The surface covered by this nanobody stretched across helices, short strands and the amino terminus of an ArsR family transcriptional regulator from Pseudomonadota. Every structure and outcome described here came from computation, and none was measured at the bench.

The target: MSAASVYKALGDPIRLEIVRRLASCNSSTLGELSQDLGVSRQGARKQIQVLVSAQLVHLTQCGRITEARLDHATLQQAQQHLDQLGKLWDQRLQALKDFAESHDNDT

The starting nanobody: QVQLQESGGGLVAAGGSLRLSCAASGNIEIFYIMGWYRQAPGKERELVASIKGNGGTNYADSVKGRFTISRDNAKNTVYLAMASLKPEDTAVYYCAAEYYVFDDDNDDAAKPKTYWGQGTQVTVSS

Co-folded model of the target and the binder:
Amino acid sequence: MSAASVYKALGDPIRLEIVRRLASCNSSTLGELSQDLGVSRQGARKQIQVLVSAQLVHLTQCGRITEARLDHATLQQAQQHLDQLGKLWDQRLQALKDFAESHDNDT
Amino acid sequence: QVQLQESGGGLVAAGGSLRLSCAASGNIEIFYIMGWYRQAPGKERELVASIKGNGGTNYADSVKGRFTISRDNAKNTVYLAMASLKPEDTAVYYCAAEYYVFDDDNDDAAKPKTYWGQGTQVTVSS
Repeated sequence: MSAASVYKALGDPIRLEIVRRLASCNSSTLGELSQDLGVSRQGARKQIQVLVSAQLVHLTQCGRITEARLDHATLQQAQQHLDQLGKLWDQRLQALKDFAESHDNDT
Repeated sequence: QVQLQESGGGLVAAGGSLRLSCAASGNIEIFYIMGWYRQAPGKERELVASIKGNGGTNYADSVKGRFTISRDNAKNTVYLAMASLKPEDTAVYYCAAEYYVFDDDNDDAAKPKTYWGQGTQVTVSS
């Protein structure tokens, strides 16, 4: 999985709103997701399709209706990538702290 | 209207290498999955490799370690780098691309649609 492709797919206000809606519920129909996004019907479909293609949203057939769900594994992997960056920063902060404390012992 | 055009097939000696390319035309920004299938004479078409829009790959066991799939989303192009080719790899190789099509009359309906290329012949001689 490429973290960059996931972040690119999330880098849009409308796509972030779609993801937020799916995070708040177990699933949603495509019609429900397309409503009240401030864009045309085709614009909403385009944004949903970008999320589907990036594996952030997966679609399930329920009779004649297609339901959308957030792909927690893809989102979790993106979160882990950011967490790893934070850990590297924490290691640098700890090294700075240790250096500062060793110099504080001098008179 | 989506069309897939394969290139890069041909005749190669066993142990050799080839690189297949498939360019998609049409107004699709990014495909859900792109991939390669092959069909040898008298056999059913089988998946060789696929690659998702997030970069996730899947390979048939028979080609793992020898073939590499990649995609260029900006060009809507998928590639198959084939190395250590064997006579058993001889087949017509088909490009495939899949995306979800929303129903014009039902806003709650979408189904996957797969587009196929015309195929390119790969022949591996011993």

Residues are numbered sequentially along each chain, without an antibody numbering scheme. At the start, the binder's CDR1 lay against target Lys46 and Val52 to Gln55, CDR2 met Met1, Ser2 and Gln55, and CDR3 reached from Arg41 and Arg45 across to Thr66. All substitutions were in the binder, and each mutant was built on and compared with the best design so far, the incumbent.

## Mutant 1: N54I, F102R

Binder Asn54 touched target Met1, Ser2 and Gln55, while Phe102 rested against Leu30, Arg45, Ile48 and Gln49. Predicted binding was sharply reduced, and no reliable pose emerged. Arginine beside target Arg45 may have been repelled, though the loss of asparagine's polar amide could also have mattered.

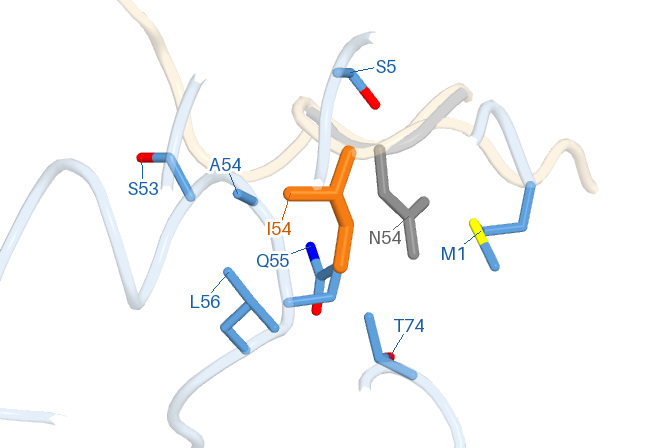
N54I, overlaid on the earlier pose near target Met1, Ala54 and Gln55, with the old side chain gray, the new one orange and target residues blue. Here and below, any dashes link polar atoms that lie close in one sampled model; some don't hold up in repeat predictions, and the text doesn't count them.

## Mutant 2: Y32L, F102L, D103E, D104N

Besides Phe102, this changed binder Tyr32, which lay on target Val52, Ser53 and Gln55, and Asp103 and Asp104, whose backbones hydrogen-bonded to target Arg45 and Arg41. Computed binding fell steeply, and the nanobody could not be placed with confidence. Losing aromatic rings and a negative charge together left the cause ambiguous.

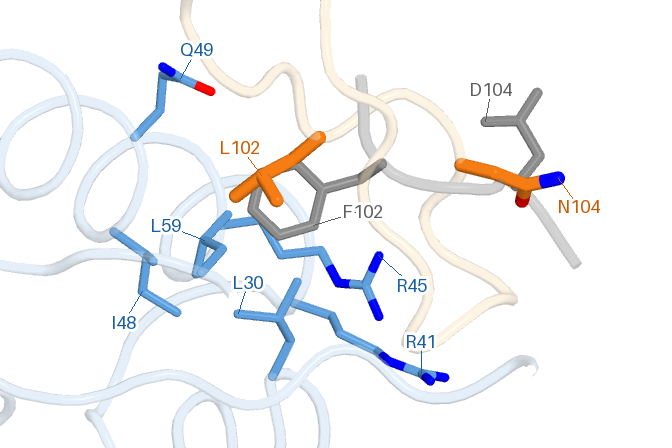
F102L and D104N near target Leu30, Arg41 and Arg45.

## Mutant 3: I30S, Y100G, N106D, K113Y

Binder Ile30 contacted target Ser53, and Tyr100 covered Val52 and Leu59 while its backbone bonded to Gln49. Asn106 grazed Arg45 and Arg64, and Lys113 had no steady partner. The mutant scored far below the incumbent, with no dependable pose. Stripping away hydrophobic bulk at 30 and 100 was a plausible cause.

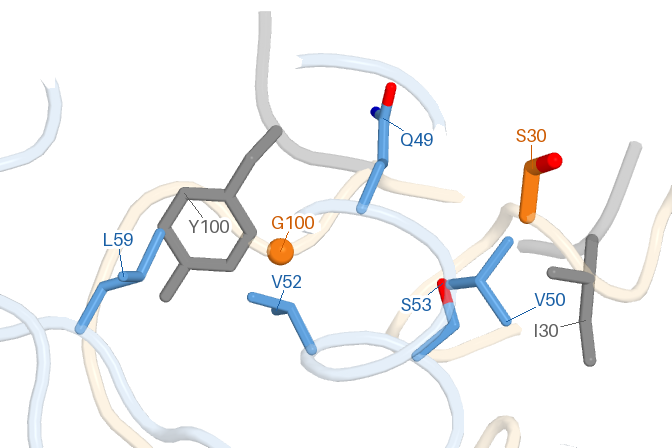
Y100G and I30S, overlaid on the earlier pose beside target Val52, Ser53 and Leu59.

## Mutant 4: Y100W

Here only binder Tyr100, the ring over target Val52 and Leu59, was replaced. Predicted binding was improved, and this mutant became the incumbent. Tryptophan kept the backbone bond to Gln49 and now lay on Leu59 and Gln61. Its broader ring probably covered that strand more fully.

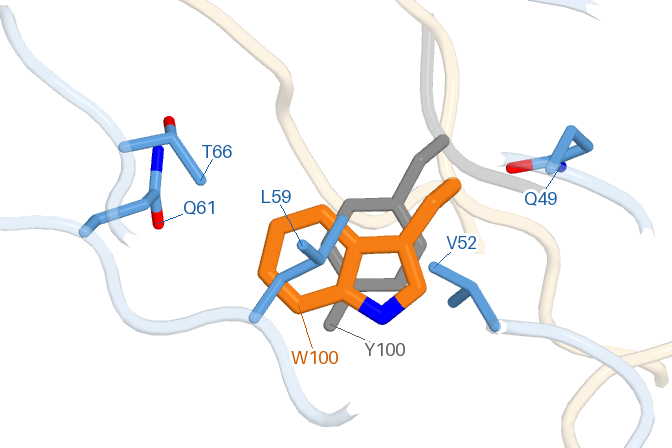
Y100W among target Gln49, Val52, Leu59 and Gln61.

## Mutant 5: E29D, G53L, K111V, P112E

In the incumbent, binder Glu29 formed a salt bridge with target Lys8. Gly53 skimmed Ser5 and Ser53 to Gln55, and Lys111 and Pro112 brushed Gln61. The combination was predicted to be severely damaging and gave no trustworthy pose. Leucine may have crowded a close approach that glycine allowed, but that was not tested alone.

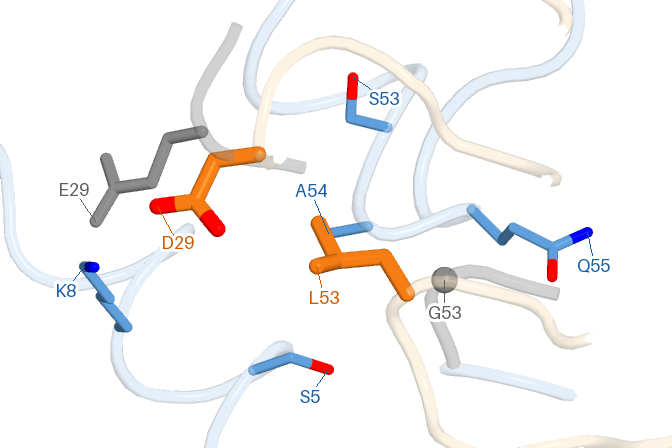
G53L and E29D near target Lys8, Ser53 and Gln55.

## Mutant 6: Y99L, W100G

Binder Tyr99 leaned on target Gln49, next to Trp100 on Leu59 and Gln61. Computed binding dropped a long way, and the pose became uncertain. Glycine at 100 would have uncovered the strand and loosened the loop, although Y99L may have contributed.

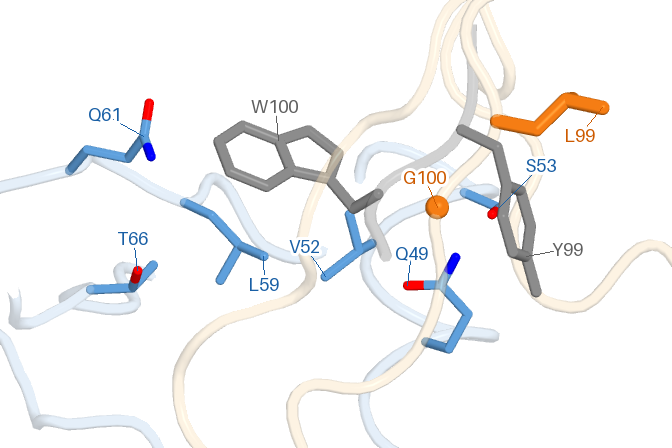
W100G and Y99L, overlaid on the earlier pose near target Gln49, Leu59 and Gln61.

## Mutant 7: K52S, G55D

In CDR2, binder Lys52 lay against target Gln55, and Gly55 made no lasting contact. The pair was predicted to be advantageous and was carried forward. Ser52 still met Gln55, Asp55 reached Ser2, and binder Gly53 and Asn54 gained hydrogen bonds to the backbone of target Ser53 and Ala54. Trimming the lysine may have let the loop settle closer, or the aspartate may have steadied it.

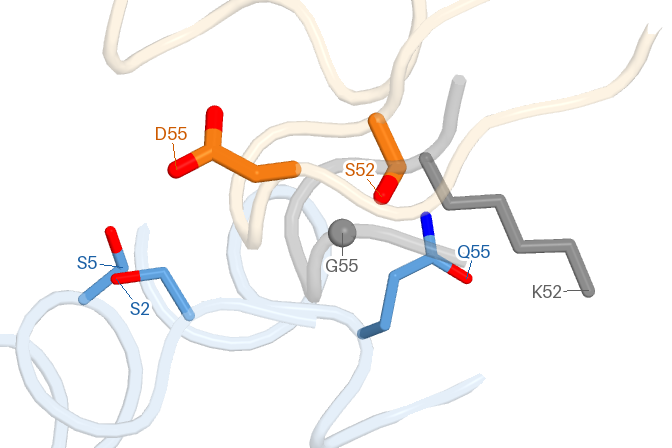
G55D and K52S beside target Ser2, Ser5 and Gln55.

## Mutant 8: Y32A, S52A, Y99R, A109L

Binder Tyr32 touched target Val52, Ser52 touched Gln55, Tyr99 hydrogen-bonded to Gln49, and Ala109 only grazed Leu30, Arg64 and Thr66. This mutant scored above the incumbent and replaced it.

Ala32 bonded to target Gln55 through its backbone, Ala52 kept its contact, and Arg99 had little hold on Gln49. Leu109 settled against Gln61 and Arg64, Trp100 reached Thr60, and Asn106 bonded to the Arg64 backbone. Binder Trp100, Asp107 and Ala110 lost backbone bonds, however, so the contacts gave no clear explanation for the gain.

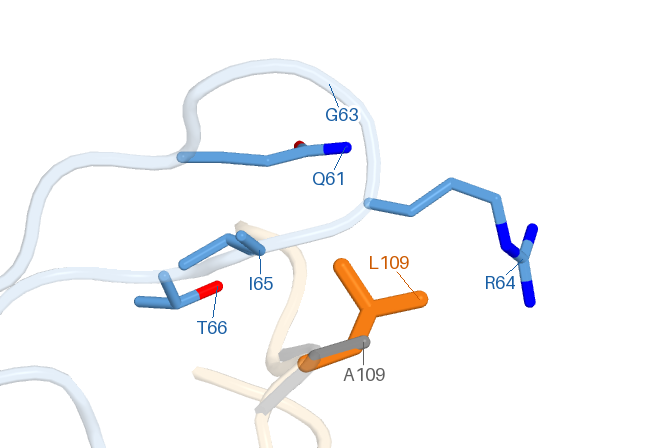
A109L beside target Gln61, Arg64 and Thr66.

## Mutant 9: A32S, D108W

Binder Ala32 made its backbone bond to target Gln55, while Asp108 lay on Ile65 and hydrogen-bonded to the backbone at Gly31 and Thr66. These substitutions were predicted to impair binding badly. Ser32 preserved its bond, but Trp108 lay against Leu30 and Gly31 without the aspartate's bonds. The likelier culprit was therefore the bulky ring in a small polar site.

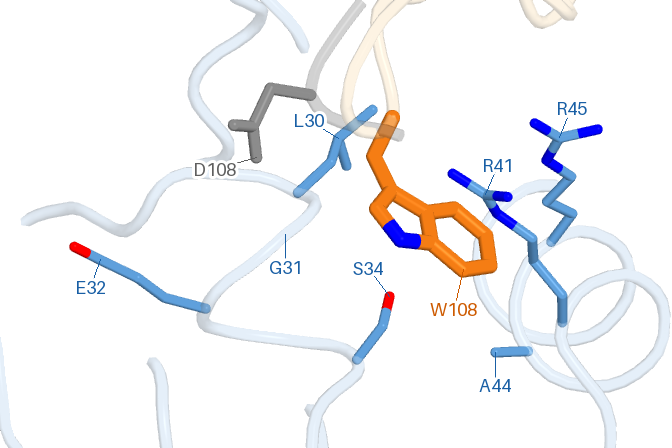
D108W near target Leu30, Gly31 and Glu32.

## Mutant 10: G56A, D108N

Binder Gly56 scarcely reached target Met1, and Asp108 again bridged Gly31 and Thr66. Predicted binding was essentially unchanged, and the incumbent stayed. Ala56 rested on Met1, while Asn108 retained the bonds to Gly31 and Thr66 and also bonded to Thr29. This suggested that shape and hydrogen bonding mattered more than charge at 108.

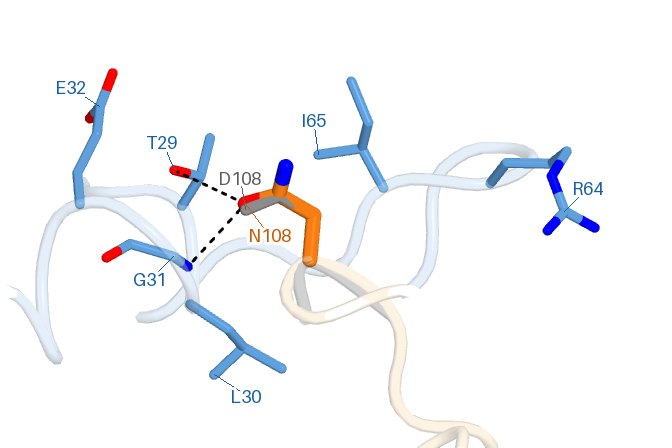
D108N beside target Thr29, Gly31 and Ile65.

## Mutant 11: N54H, N106Y

Binder Asn54 nestled among target Met1, Ala54 and Gln55, with hydrogen bonds to Ser2 and Ala54, and Asn106 bonded to the Arg64 backbone. Computed binding went down sharply. His54 merely brushed Ser5, and Tyr106 lay on Arg64 without the bond. New bonds elsewhere did not compensate, probably because the rings fitted poorly where compact amides had been.

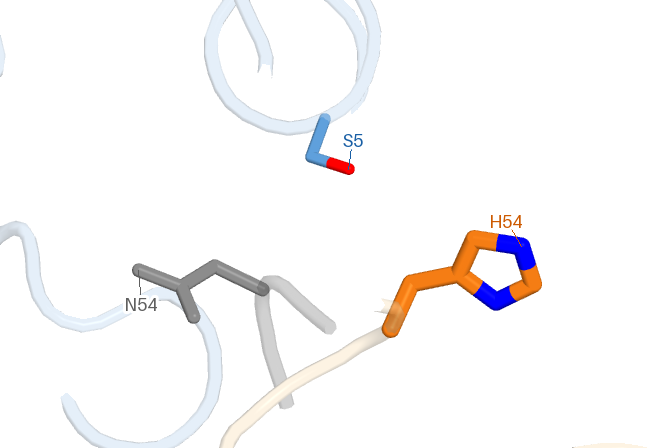
N54H near target Ser5, with the old binder overlaid on the new pose.

## Mutant 12: F102L

Binder Phe102, then against target Leu30, Arg45 and Ile48, was changed on its own. Predicted binding was greatly reduced. Leucine touched Arg45 and Gln49 but no longer Leu30 or Ile48, and neighbouring Asp103 and Asp104 lost their backbone bonds to the target's arginines. The ring apparently both filled this site and positioned the loop after it, which could also account for mutant 2.

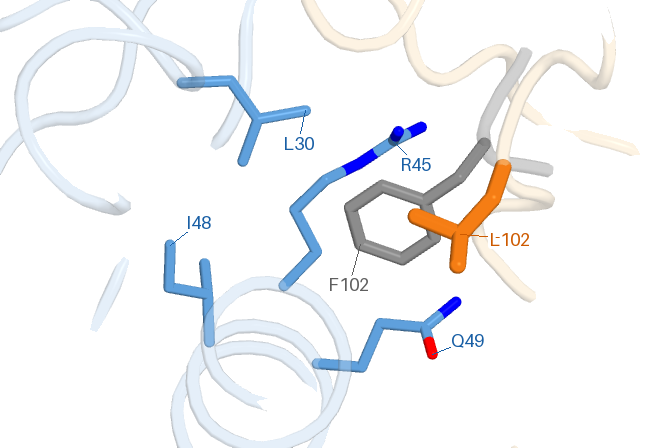
F102L among target Leu30, Arg45, Ile48 and Gln49.

## Mutant 13: A32V, L109G

Binder Ala32 offered a backbone bond to target Gln55, and Leu109 lay on Gln61 and Arg64. Computed binding went up, making this the new incumbent. Val32 fitted against Gln49, Val52 and Ser53, binder Ile30 gained Lys46 and Val50, and Asn54 bonded to Gln55. Gly109 hardly touched the target, and a few contacts lapsed, including that of Phe102 with Ile48. Better seating of CDR1 on the helix was a plausible reason, though glycine may also have relaxed CDR3.

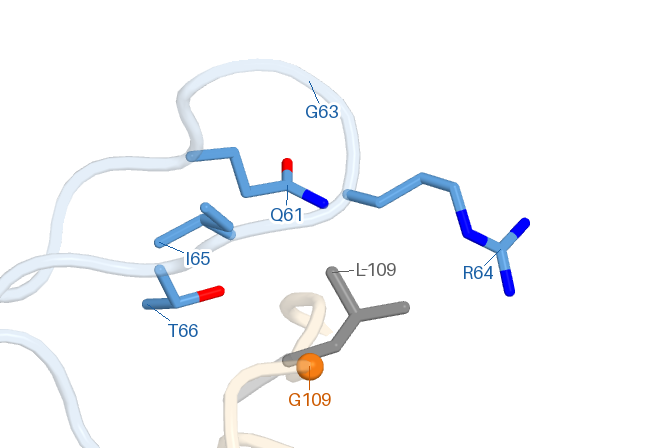
L109G near target Gln61, Arg64 and Thr66.

## Mutant 14: D108Q

Binder Asp108 now hydrogen-bonded to target Thr29 as well as Gly31 and Thr66. The mutant scored below the incumbent. Glutamine kept the Ile65 contact and the backbone pairing with Thr66 but lost the bonds to Thr29 and Gly31. Since asparagine had been tolerated, the extra methylene probably put the amide out of position.

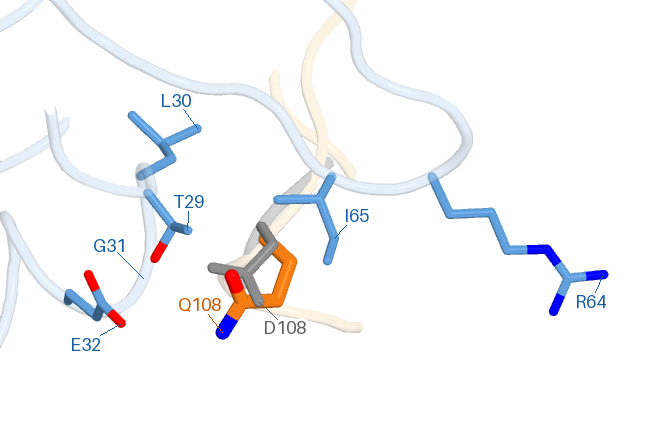
D108Q beside target Thr29, Gly31 and Ile65.

## Mutant 15: I30L, W100L, F102L, D107G

Binder Ile30 lay on target Lys46, Gln49 and Val50, Trp100 on Leu59 and Gln61, and Phe102 on Leu30 and Arg45. Asp107 bonded to Gly31 and formed a salt bridge with Arg41. The set was predicted to be highly damaging and yielded no credible pose. F102L might have sufficed, so little could be learned about the others.

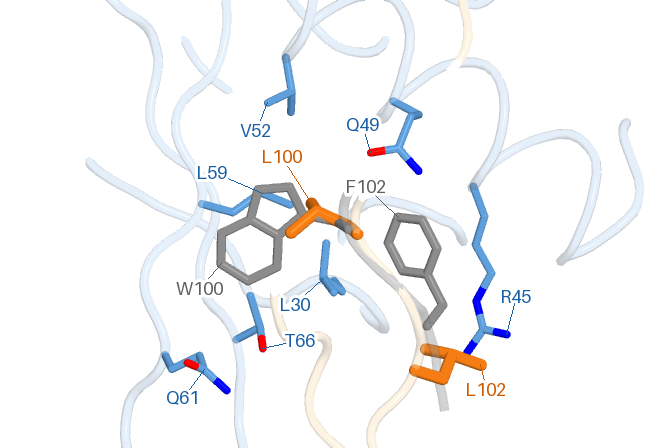
F102L and W100L, overlaid on the earlier pose near target Leu30, Arg45, Leu59 and Gln61.

## Mutant 16: F102L, N106F

This paired a change at binder Phe102, on target Leu30 and Arg45, with one at Asn106, bonded to the Arg64 backbone. Predicted binding fell heavily, and no pose was convincing. A ring at 106 did not make up for the one removed at 102, and could not have supplied asparagine's side-chain hydrogen bond.

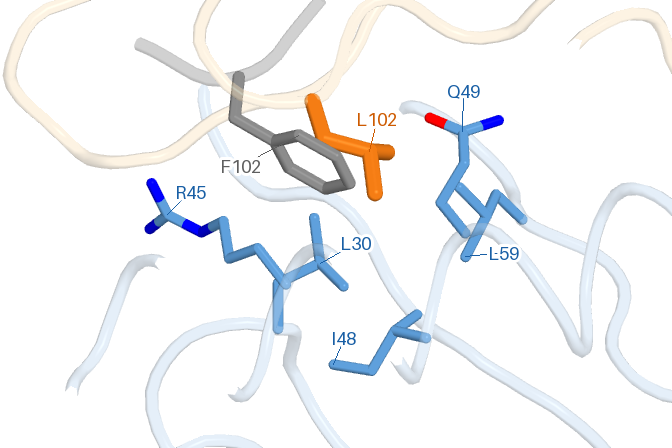
F102L near target Leu30, Arg45 and Ile48.

## Mutant 17: I30S, W100G

Binder Ile30 covered the target helix around Val50, and Trp100 the strand at Leu59. The mutant scored far below the incumbent, without a reliable placement. As in mutant 3, losing both hydrophobic side chains probably left too little buried surface.

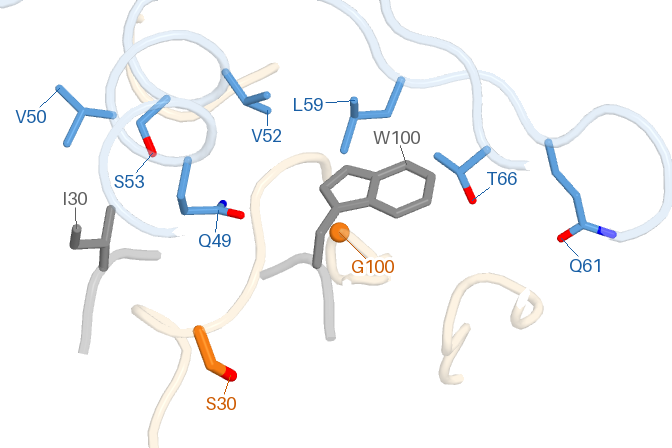
W100G and I30S near target Val50, Leu59 and Gln61.

## Mutant 18: D108A, K111Y

Binder Asp108 held target Thr29, Gly31, Ile65 and Thr66, whereas Lys111 only brushed Gln61. Computed binding went down, and the incumbent remained. Tyr111 stayed peripheral. Ala108 kept Ile65 and Thr66 but lost the bonds to Thr29 and Gly31, and binder Asp107 lost its own bond to Gly31. The missing polar side chain at 108 was the likelier cause.

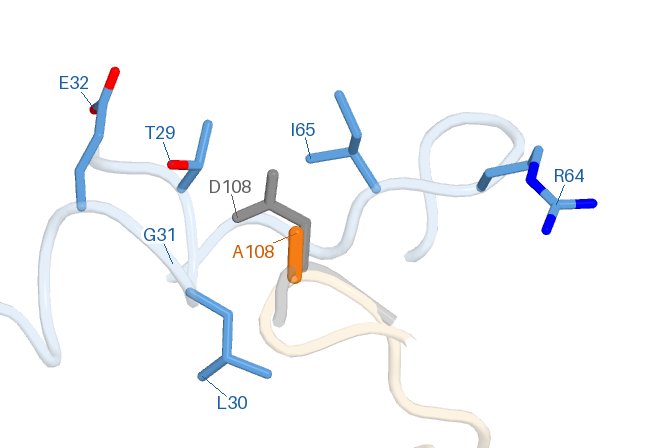
D108A beside target Thr29, Gly31 and Ile65.

## The resulting design and the target's preferences

The best design overall was mutant 13, carrying Y32V, K52A, G55D, Y99R, Y100W and A109G relative to the start. Its predicted binding was greatly improved, and its interface was modelled with confidence.

Its sequence: QVQLQESGGGLVAAGGSLRLSCAASGNIEIFVIMGWYRQAPGKERELVASIAGNDGTNYADSVKGRFTISRDNAKNTVYLAMASLKPEDTAVYYCAAERWVFDDDNDDGAKPKTYWGQGTQVTVSS

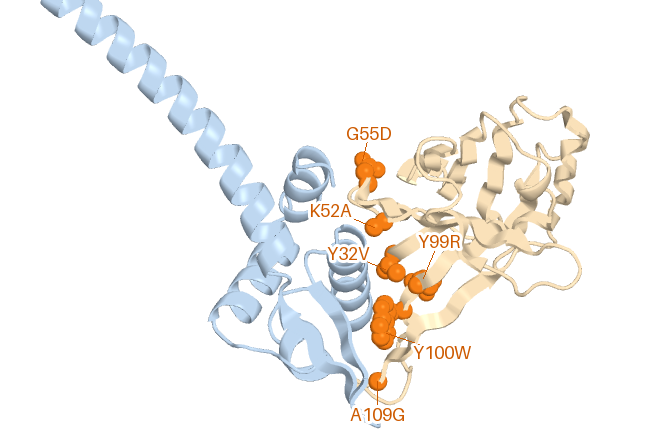
The final complex, with the target pale blue, the binder pale orange and side chains that differ from the start shown as orange spheres.

The predictions favored aromatic anchors in CDR3: tryptophan at binder position 100, over target Leu59 and Gln61, and phenylalanine at 102, against Leu30 and Arg45. At 108 they favored a short hydrogen-bonding side chain, aspartate or apparently asparagine, facing target Thr29 and Gly31. These preferences had support from single substitutions.

The remaining evidence came from combinations. The favored design laid branched hydrophobic residues at 30 and 32 on the target helix from Lys46 to Ser53. Its CDR2 had small residues at 52 and 53, asparagine at 54 bonding to target Ser2, Ala54 and Gln55, and aspartate at 55. In CDR3, Asn106 bonded to target Arg64, and Asp107 paired with Arg41.

The predictions argued against leucine at 102 and against lengthening 108 or removing its polar group. Less directly, they disfavored glycine at 100, serine at 30, arginine at 102, and bulky replacements at 53, 54 and 106.